A methionine at the very start of the chain marks this site on HPr, a phosphocarrier protein of the sugar uptake system in Pseudomonadota. The binder is an antibody Fv. Every outcome and structure here reflects how a prediction model sees the interface, and none comes from an experiment.

Target sequence: MIKKKLTITNQLGLHARASMKLHDLANRFESRVNIQTSTTCIDAKDILEIMSLAASKGSDITLTCDGPDEKSAINDISRLIENKFDEE

Starting design: VH: EVQLVESGGGLVQPGGSLRLSCAASGFTINEFTFHWVRQAPGKGLEWVAYIFDGGIFISYADSVKGRFTISADTSKNTAYLQMNSLRAEDTAVYYCAREEWIKIGPGYIESTDYFTYWGQGTLVTVSS VL: DIQMTQSPSSLSASVGDRVTITCRASQSISNYLAWYQQKPGKAPKLLIYSASSLQSGVPSRFSGSRSGTDFTLTISSLQPEDFATYYCQQYYRSPYTFGQGTKVEIK

The two are predicted to dock like this:
């Protein structure tokens, strides 16, 4: 299991399009993928849970990947977030 | 100051049960993955289990699966290892250990599964 | 499961000697390798993480290196306080396995 703390830096945060990109990427992996804020933990393979997180620019999140491909999952998903969901 | 304190070790007969506790201080237990690592007398180290996020993430070594249960109580800032159906080969000093967060870039911190913080250990002896 | 084969199982050396301990992984673990020192009756102490990174507070005579799946802990000039048992540990994937240990005895 591997965890990474990240900050949401894109202007619109986890809005609908960013949430869909996260969902689609997370579902490419066998590993479990969770995202936590200080108050909420969600399954990144469930679009409704991602949308409910409503993380804005400047939000600190913890990304957790657990499974046989966890190293690839943490790298690819964190890169998507670090690259501002390829929107900026 | 980070501290980990194990308790609950003792002498037990084969087939018996014990519950170990790991009381944490200096940090909030649900932010870190906790591990149990054991060492049989005169032998090497063996990873036993981890727990993260109140039990959303749990894993066990094959040698203890189905017999041991790891848990945590965030209100008491304490992790537990319930050991059932104990065998002679479970005789060991049991350590709880905590991971570290390392900075890997600006604003990015990654967890590790190596152990910077260890408790003092508690001895479990399984003998007739 | 990833097996960690550590060698030698024990060694004797004099103060000031260069000591080398080797650990080999049964498969690629990248640089997810840690080294620990353990003295009798004490918990292990982290020396090296990420194969070659020195933990804070650890003397600079300790170093780690990687060549493929072979990992080396080196003590450049052995000191009396370095009498201990040393373990490698992979943390690439659970179960997080340890080497069998190397006991270092001072002559």
């Amino acid at each position: 299991m591997i965890k990474k703390k990240l900050t949401i830096t894109n202007q619109l945060g986890l809005h609908a399009r960013a949430s869909m990109k996260l969902h689609d990427l997370a579902n490419r992996f066998e590993s479990r993928v969770n995202i936590q804020t200080s108050t909420t933990c969600i399954d990144a393979k469930d679009i409704l849970e991602i949308m409910s997180l409503a993380a804005s620019k400047g939000s600190d999140i913890t990304l957790t990947c657990d499974g046989p491909d966890e190293k690839s999952a943490i790298n690819d998903i964190s890169r998507l977030i670090e690259n501002k969901f390829d929107e900026e | 100051e980070v501290q980990l304190v194990e308790s609950g070790g003792g002498l037990v007969q084969p087939g018996g049960s014990l519950r170990l506790s790991c009381a944490a201080s200096g940090f909030t237990i649900n932010e870190f993955t906790f591990h149990w690592v054991r060492q049989a007398p005169g032998k090497g180290l063996e990873w036993v289990a981890y727990i993260f996020d109140g039990g959303i993430f749990i894993s066990y070594a094959d040698s203890v699966k189905g017999r041991f249960t790891i848990s945590a109580d965030t209100s008491k800032n304490t992790a537990y290892l319930q050991m059932n159906s104990l065998r002679a080969e479970d005789t060991a000093v049991y350590y709880c250990a905590r991971e570290e967060w390392i900075k890997i870039g600006p604003g990015y911190i990654e967890s590790t599964d190596y152990f910077t913080y260890w408790g003092q250990g508690t001895l479990v002896t399984v003998s007739s | 499961d990833i097996q960690m084969t550590q060698s030698p199982s024990s060694l004797s050396a004099s103060v000031g000697d260069r000591v080398t301990i080797t650990c080999r992984a049964s498969q690629s673990i990248s640089n997810y390798l840690a080294w620990y020192q353990q003295k009798p009756g004490k918990a292990p102490k982290l020396l090296i993480y990420s194969a070659s990174s020195l933990q804070s507070g650890v003397p600079s005579r300790f170093s780690g290196s990687r060549s493929g799946t072979d990992f080396t802990l080196t003590i450049s000039s052995l000191q009396p306080e370095d009498f201990a048992t040393y373990y490698c540990q992979q943390y690439y994937r659970s179960p997080y396995t340890f080497g069998q240990g190397t006991k270092v005895e001072i002559k």

Heavy and light chain residues carry the prefixes H: and L:, and are numbered sequentially along each chain. Residues without a prefix belong to the target. At the start, CDR-H2 covers Met1 and the strand residues Arg32, Asn34, Thr64 and Asp66, CDR-H3 runs along the strand from Ile2 to Lys5, and the light chain reaches Lys71 on a helix. Each trial is compared with the reference, the best design so far.

Q: Trial 1 puts tyrosine in place of H:Trp101 and lysine in place of L:Tyr92. What happens?

A: The pair is expected to hurt. In the reference, the CDR-H3 tryptophan lies against Lys3, Lys4 and Lys5, while the CDR-L3 tyrosine rests on Lys71 and hydrogen bonds to it through its backbone. A lysine there might repel Lys71, but the variant cannot be placed reliably, so its contacts are unknown.

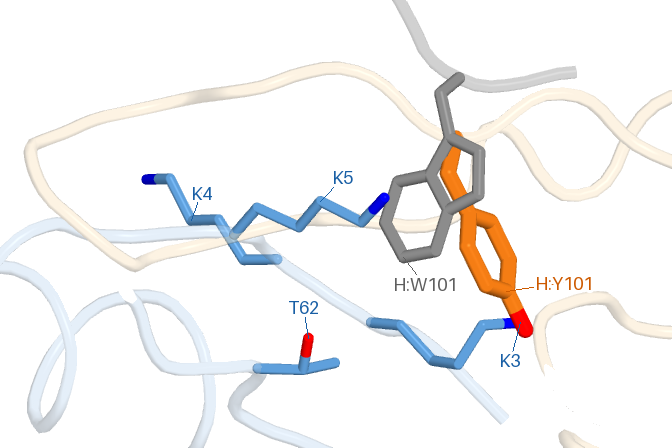
Tyrosine in place of H:Trp101, overlaid on the earlier pose near Lys3, Lys4 and Lys5, with the old side chain gray, the new one orange and the target blue. These views use one predicted model apiece and draw its polar contacts as dashes; some don't hold up in repeat predictions, and the text doesn't count them.

Q: Trial 2 tries threonine in place of H:Ser111 and tryptophan in place of L:Tyr96. How does it fare?

A: It is expected to hurt badly, and leaves the pose uncertain. The serine pairs its backbone with that of Lys3, and the tyrosine hydrogen bonds to the Met1 backbone. Both replacements add bulk, which may crowd these close approaches.

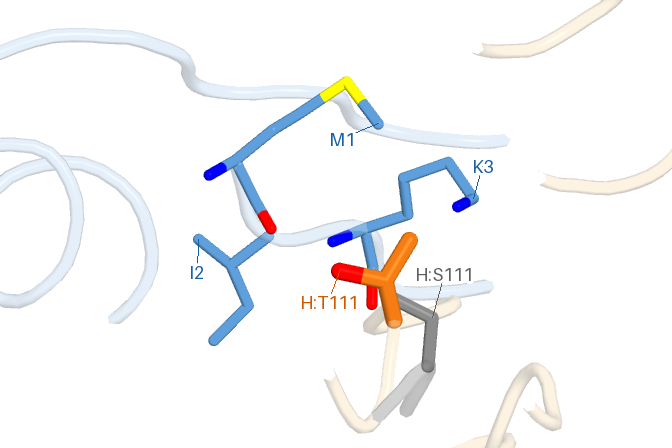
Threonine in place of H:Ser111, overlaid on the earlier pose beside Met1, Ile2 and Lys3.

Q: What about trial 3, with valine in place of H:Tyr50 and leucine in place of H:Phe57?

A: These CDR-H2 mutations are expected to hurt. Both original rings touch Met1; the tyrosine also hydrogen bonds to Asp66, and the phenylalanine spans Arg32, Asn34, Thr64 and Asp66. No dependable pose emerges, but smaller aliphatic side chains probably cover less of this surface.

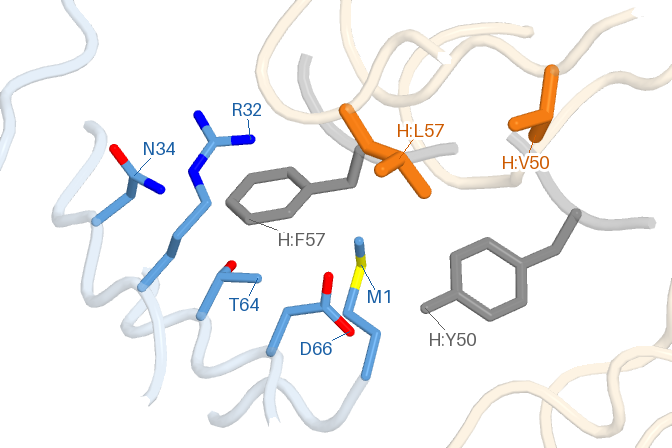
Valine in place of H:Tyr50 and leucine in place of H:Phe57, with Met1, Arg32, Asn34, Thr64 and Asp66.

Q: Trial 4 uses arginine in place of H:Tyr50, methionine in place of H:Tyr108, aspartate in place of H:Glu110 and leucine in place of L:Tyr32. What is the effect?

A: The set is expected to hurt. Besides H:Tyr50, it replaces residues that lie against Leu6 and Glu82 (H:Tyr108), Ile2 (H:Glu110) and Lys71 (L:Tyr32). Losing so much aromatic surface could matter, though the pose is too uncertain to tell.

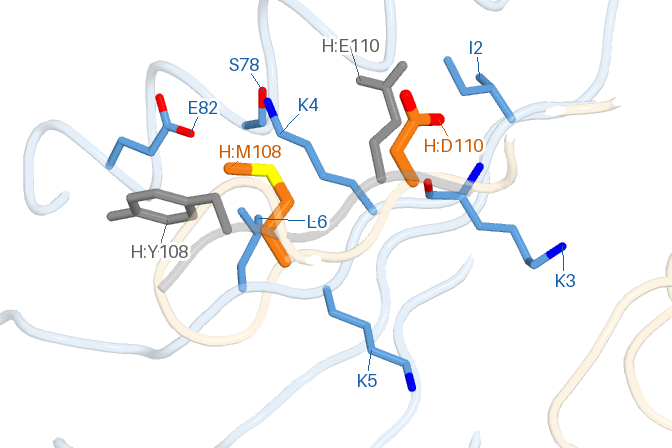
Methionine in place of H:Tyr108 and aspartate in place of H:Glu110, overlaid on the earlier pose near Ile2, Leu6 and Glu82.

Q: Trial 5 has glycine in place of H:Asp53, tyrosine in place of H:Ile109, asparagine in place of H:Asp113 and aspartate in place of L:Ser30. What follows?

A: Together they are expected to help greatly, and all are carried into a new reference. The pose shifts: H:Ile109 paired its backbone with Lys5, whereas H:Tyr109 pairs with Lys3 and lies against it, leaving Lys5 to H:Gly107. H:Trp101 now reaches Met1, while H:Thr33 loses its hold on Met1 and Lys3. H:Gly53 gives up the hydrogen bond to Gln36 and just grazes Cys41; H:Asn113 and L:Asp30 make no lasting contact. The new strand alignment may explain the gain, but no single mutation can be credited.

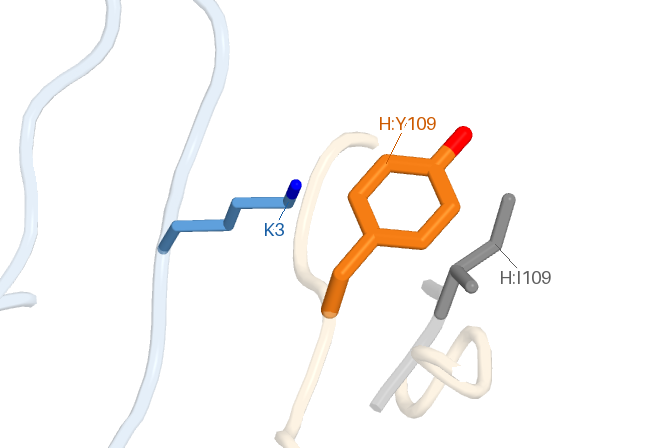
Tyrosine in place of H:Ile109 beside Lys3, with the old binder overlaid on the new pose.

Q: In trial 6, what comes of tyrosine in place of both H:Phe32 and H:Phe52?

A: This is expected to help, and the reference takes up both. H:Tyr52 stays against Met1 and Thr64 and adds hydrogen bonds to Gln36 and Thr64, so its hydroxyl seems to suit this polar patch. Nearby, H:Asn30 gains contact with Gln36 and Cys41. Position H:32 stays clear of the target, though it could act indirectly.

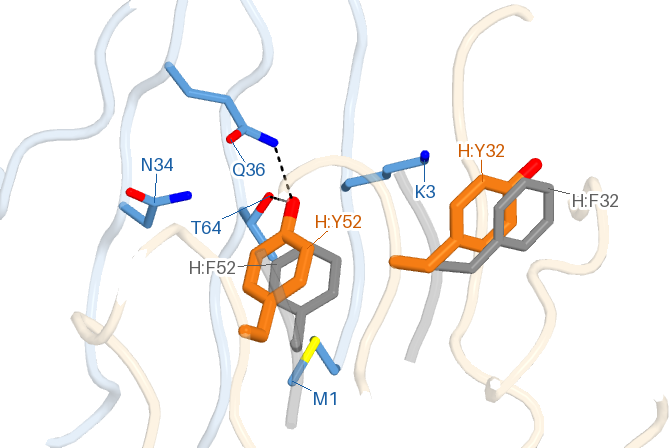
Tyrosine in place of H:Phe32 and H:Phe52, with Met1, Gln36 and Thr64.

Q: Trial 7 brings methionine in place of H:Tyr50, threonine in place of H:Tyr52, lysine in place of H:Gly53 and phenylalanine in place of H:Gly107. What results?

A: The combination is expected to hurt severely, and has no trustworthy pose. It removes the hydroxyl that bonds H:Tyr50 to Arg32 and Asp66, along with the H:Tyr52 ring on Met1. It also puts large side chains where glycines approach Gln36 and Lys5, possibly crowding them.

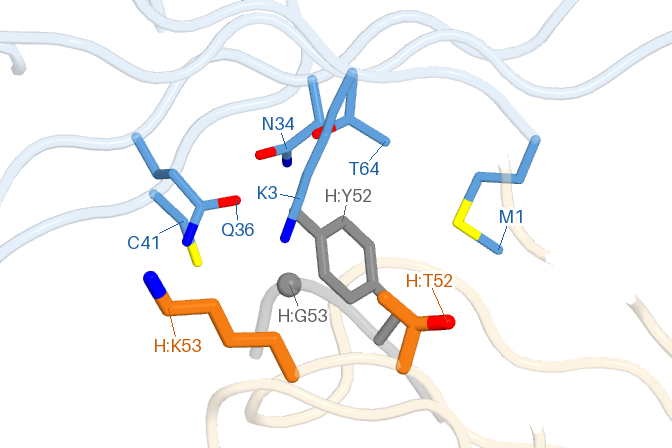
Threonine in place of H:Tyr52 and lysine in place of H:Gly53, with Met1, Gln36, Cys41 and Thr64.

Q: How does trial 8 do, with aspartate in place of H:Asn30, arginine in place of H:Thr33, histidine in place of H:Tyr50 and isoleucine in place of H:Gly107?

A: It is expected to hurt. H:Arg33 gains a salt bridge to Asp66 and contact with Met1, and H:Ile107 keeps the Lys5 pairing while touching Lys4. However, H:His50 loses the hydrogen bonds to Arg32 and Asp66, and H:Asp30 only brushes Gln36. The losses apparently outweigh the new salt bridge.

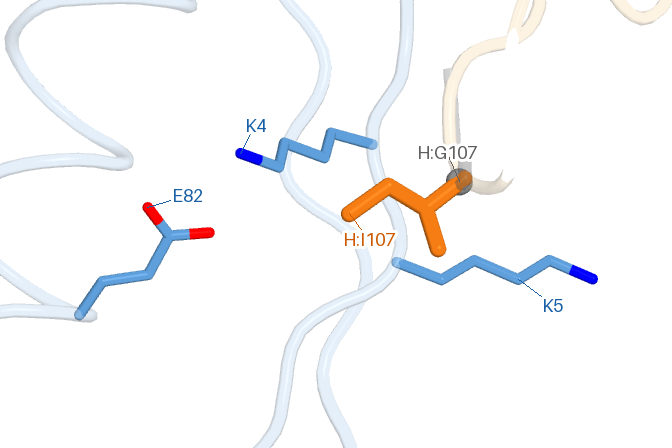
Isoleucine in place of H:Gly107, with Lys4, Lys5 and Glu82.

Q: Trial 9 tests tyrosine in place of H:Phe57 and tryptophan in place of H:Ile58. What is the outcome?

A: These neighbours are expected to hurt. H:Tyr57 hydrogen bonds to Asn34 but no longer covers Val33 or Thr64. The backbone bond from H:58 to Arg32 disappears, as does the bond from H:Tyr50 to Arg32. The extra bulk may unseat the loop.

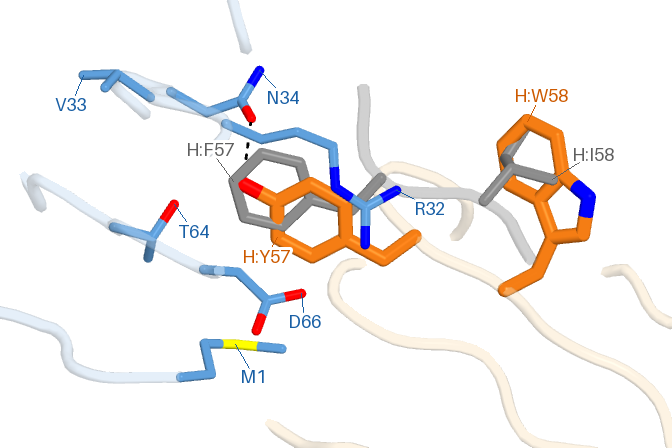
Tyrosine in place of H:Phe57 and tryptophan in place of H:Ile58, with Arg32, Val33, Asn34 and Thr64.

Q: Trial 10 combines aspartate in place of H:Asn30, isoleucine in place of H:Thr33, phenylalanine in place of H:Tyr52 and aspartate in place of H:Gly53. Where does that lead?

A: They are expected to hurt. H:Ile33 and H:Phe52 both touch Met1, but the phenylalanine cannot hydrogen bond to Gln36 or Thr64. H:Asp30 leaves the target and H:Asp53 merely skims Gln36. More nonpolar contact at Met1 does not seem to repay these losses.

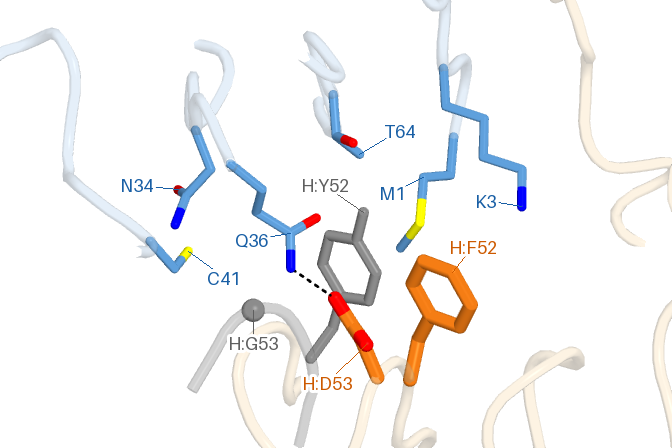
Phenylalanine in place of H:Tyr52 and aspartate in place of H:Gly53, with Met1, Gln36 and Thr64.

Q: And trial 11, with glycine in place of H:Tyr52, aspartate in place of H:Gly53, alanine in place of H:Ile56 and phenylalanine in place of H:Trp101?

A: This is expected to hurt a great deal. The pose moves, and H:Asp53 finds a salt bridge to Lys3 and a hydrogen bond to Thr64. Yet H:Gly52 scarcely reaches Met1, H:Phe101 leaves Met1 for Lys3 and Lys5, and H:Ala56 trades contact with Asn34, Ile42 and Asp43 for a backbone bond to Arg32. Lost side chain coverage is a likely cause.

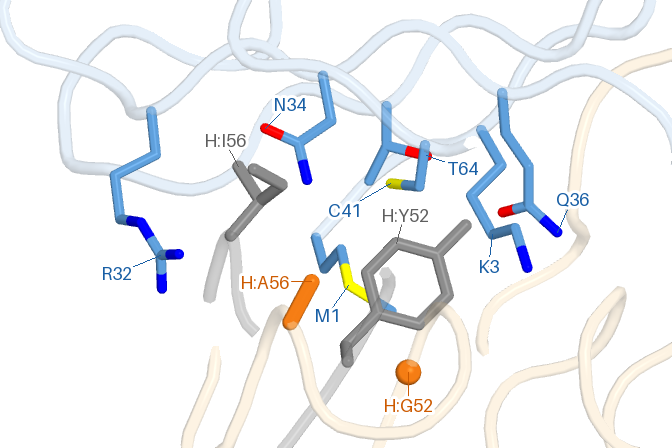
Glycine in place of H:Tyr52 and alanine in place of H:Ile56, with Met1, Arg32, Asn34 and Thr64.

Q: What does trial 12 do, with methionine in place of H:Phe57 and leucine in place of H:Trp101?

A: The swaps are expected to hurt sharply. H:Met57 still lies on Arg32, Asn34, Thr64 and Asp66, and H:Leu101 on Lys3, but both let go of Met1. This suggests that broad rings cradle its sulfur-containing side chain better. Hydrogen bonds to Gln36 are lost too.

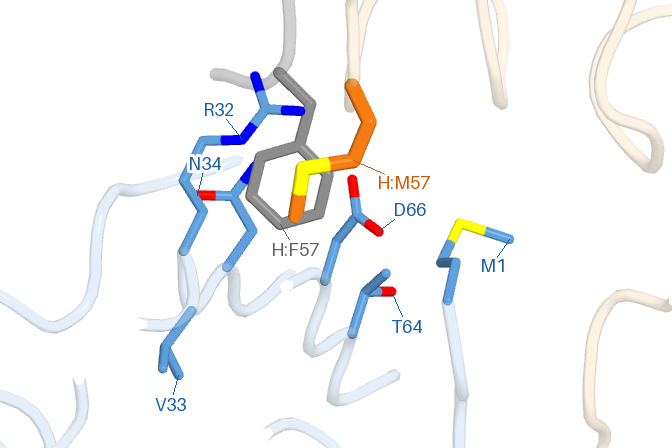
Methionine in place of H:Phe57, with Met1, Arg32, Asn34, Thr64 and Asp66.

Q: Trial 13 introduces aspartate in place of H:Tyr52, valine in place of H:Ile56, serine in place of H:Phe57 and lysine in place of H:Tyr109. What happens?

A: Here the mutations are expected to hurt heavily. The binder adopts a different pose, with H:Val56 grazing Pro68 and H:Ser57 bonding to the backbone of Pro68, Glu70 and Lys71. H:Asp52 and H:Lys109 hold no stable contact. The rings on Met1 and Lys3 presumably anchored the earlier pose.

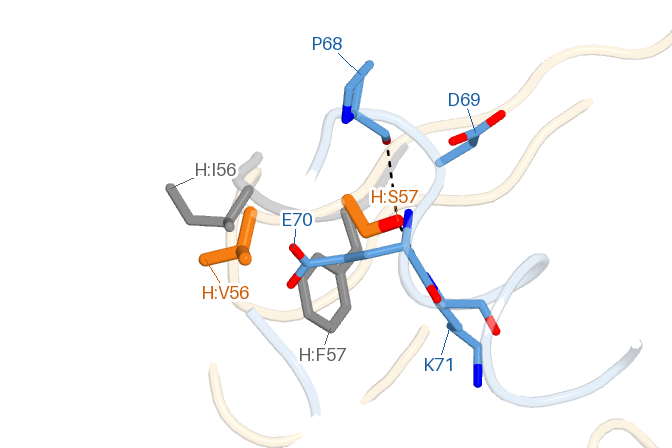
Serine in place of H:Phe57 and valine in place of H:Ile56 near Pro68, Glu70 and Lys71, with the old binder overlaid on the new pose.

Q: Trial 14 places aspartate in place of H:Glu100 and leucine in place of H:Ile104. What is the effect?

A: The pair is expected to help, and both join the reference. Neither new residue keeps contact with the target, and previously only H:Ile104 brushed Ile2. Elsewhere, H:Tyr108 and H:Glu110 settle onto Ile2 and H:Glu110 forms a salt bridge with Lys71, while H:Asn30 and H:Tyr52 lose their bonds to Gln36. The benefit may be indirect, through the shape of CDR-H3.

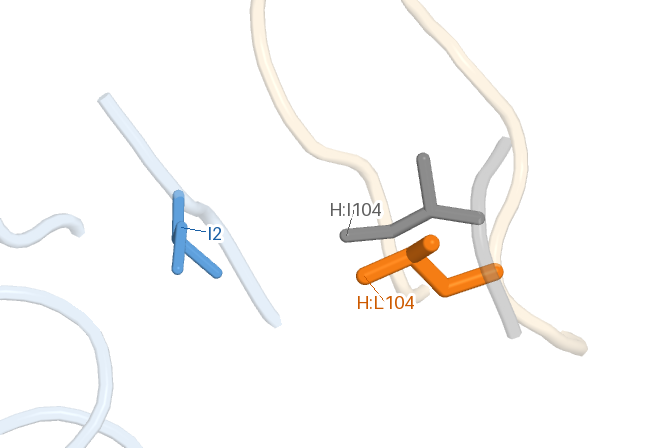
Leucine in place of H:Ile104, with Ile2.

Q: How about trial 15, with tryptophan in place of H:Tyr50 and tyrosine in place of H:Trp101?

A: This is expected to make little difference, and the reference stays. H:Trp50 rests on Asp66, giving up the hydrogen bonds to it and Arg32, although H:Ser59 now bonds to Arg32. H:Tyr101 still covers Met1 and Lys3 and adds a hydrogen bond to Lys3. Gains and losses may cancel, with both positions remaining aromatic.

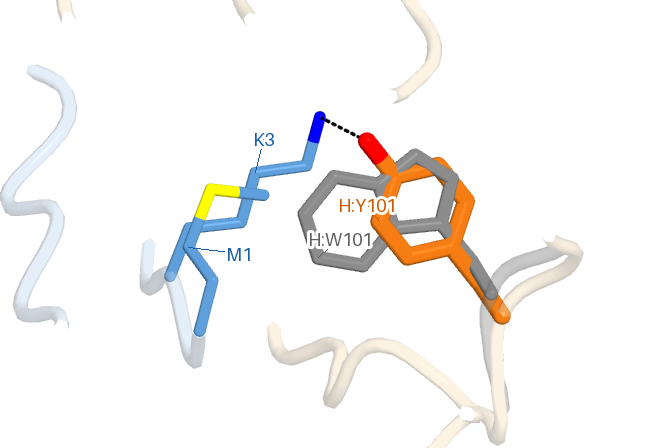
Tyrosine in place of H:Trp101, with Met1 and Lys3.

Q: Trial 16 takes leucine in place of H:Phe57 and isoleucine in place of H:Tyr109. How does it compare?

A: It is expected to hurt. H:Ile109 keeps the tyrosine's backbone pairing and contact with Lys3. H:Leu57 still touches Met1, Arg32 and Asp66 but loses Asn34 and Thr64, making its reduced reach the likelier cause.

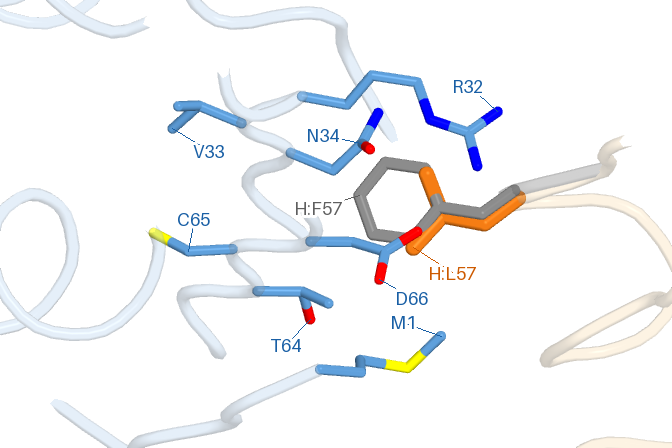
Leucine in place of H:Phe57, with Met1, Arg32, Asn34, Thr64 and Asp66.

Q: Trial 17 has asparagine in place of H:Phe57, tyrosine in place of H:Gly107, leucine in place of H:Tyr108 and proline in place of H:Ser111. What follows?

A: These are expected to hurt greatly. H:Tyr107 keeps the Lys5 pairing, and H:Leu108 still touches Ile2 and Lys4. But proline has neither an amide hydrogen nor a hydroxyl, and the serine's hydrogen bonds to the Met1 backbone vanish. H:Asn57 bonds to Arg32 and Asp66 without the ring's broad coverage, while H:Tyr50 loses those same partners. Either loss could contribute.

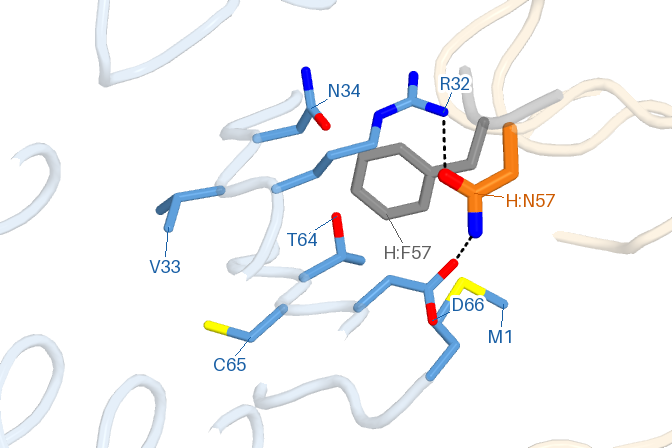
Asparagine in place of H:Phe57, with Met1, Arg32, Asn34, Thr64 and Asp66.

The best design overall comes from trial 14 and includes the mutations of trials 5 and 6. It is predicted to be far better than the start, with a confidently modelled interface.

Final design: VH: EVQLVESGGGLVQPGGSLRLSCAASGFTINEYTFHWVRQAPGKGLEWVAYIYGGGIFISYADSVKGRFTISADTSKNTAYLQMNSLRAEDTAVYYCAREDWIKLGPGYYESTNYFTYWGQGTLVTVSS VL: DIQMTQSPSSLSASVGDRVTITCRASQSIDNYLAWYQQKPGKAPKLLIYSASSLQSGVPSRFSGSRSGTDFTLTISSLQPEDFATYYCQQYYRSPYTFGQGTKVEIK

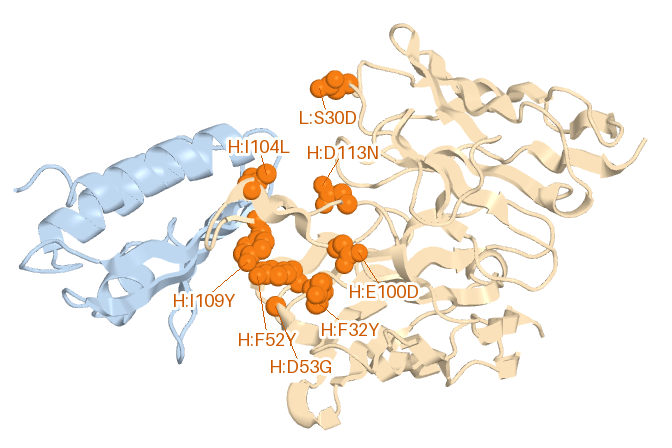
The whole final complex, with the target pale blue, the binder pale orange and the side chains that differ from the start as orange spheres.

The predictions favor aromatic rings around Met1: tyrosine at H:52, phenylalanine at H:57, and tryptophan or perhaps tyrosine at H:101. H:Phe57 also covers Arg32, Asn34, Thr64 and Asp66, and every variant replacing it fares worse. Beside it, H:Tyr50 hydrogen bonds to Arg32 and Asp66, H:Ile56 rests on Asn34 and Cys41, and the H:Ile58 backbone holds Arg32.

They also favor a CDR-H3 that pairs with the target's first strand, backbone to backbone: H:Gly107 with Lys5, H:Tyr109 with Lys3 and H:Ser111 with Met1. H:Tyr108 covers Ile2 and Lys4, while Lys71 is met by an acid at H:110 and by L:Tyr32.

Since mutations always come in groups, the warnings are inferences. The predictions discourage small or nonaromatic replacements for the rings, larger residues at H:53, H:107 and H:111, and trading broad contact for an isolated salt bridge.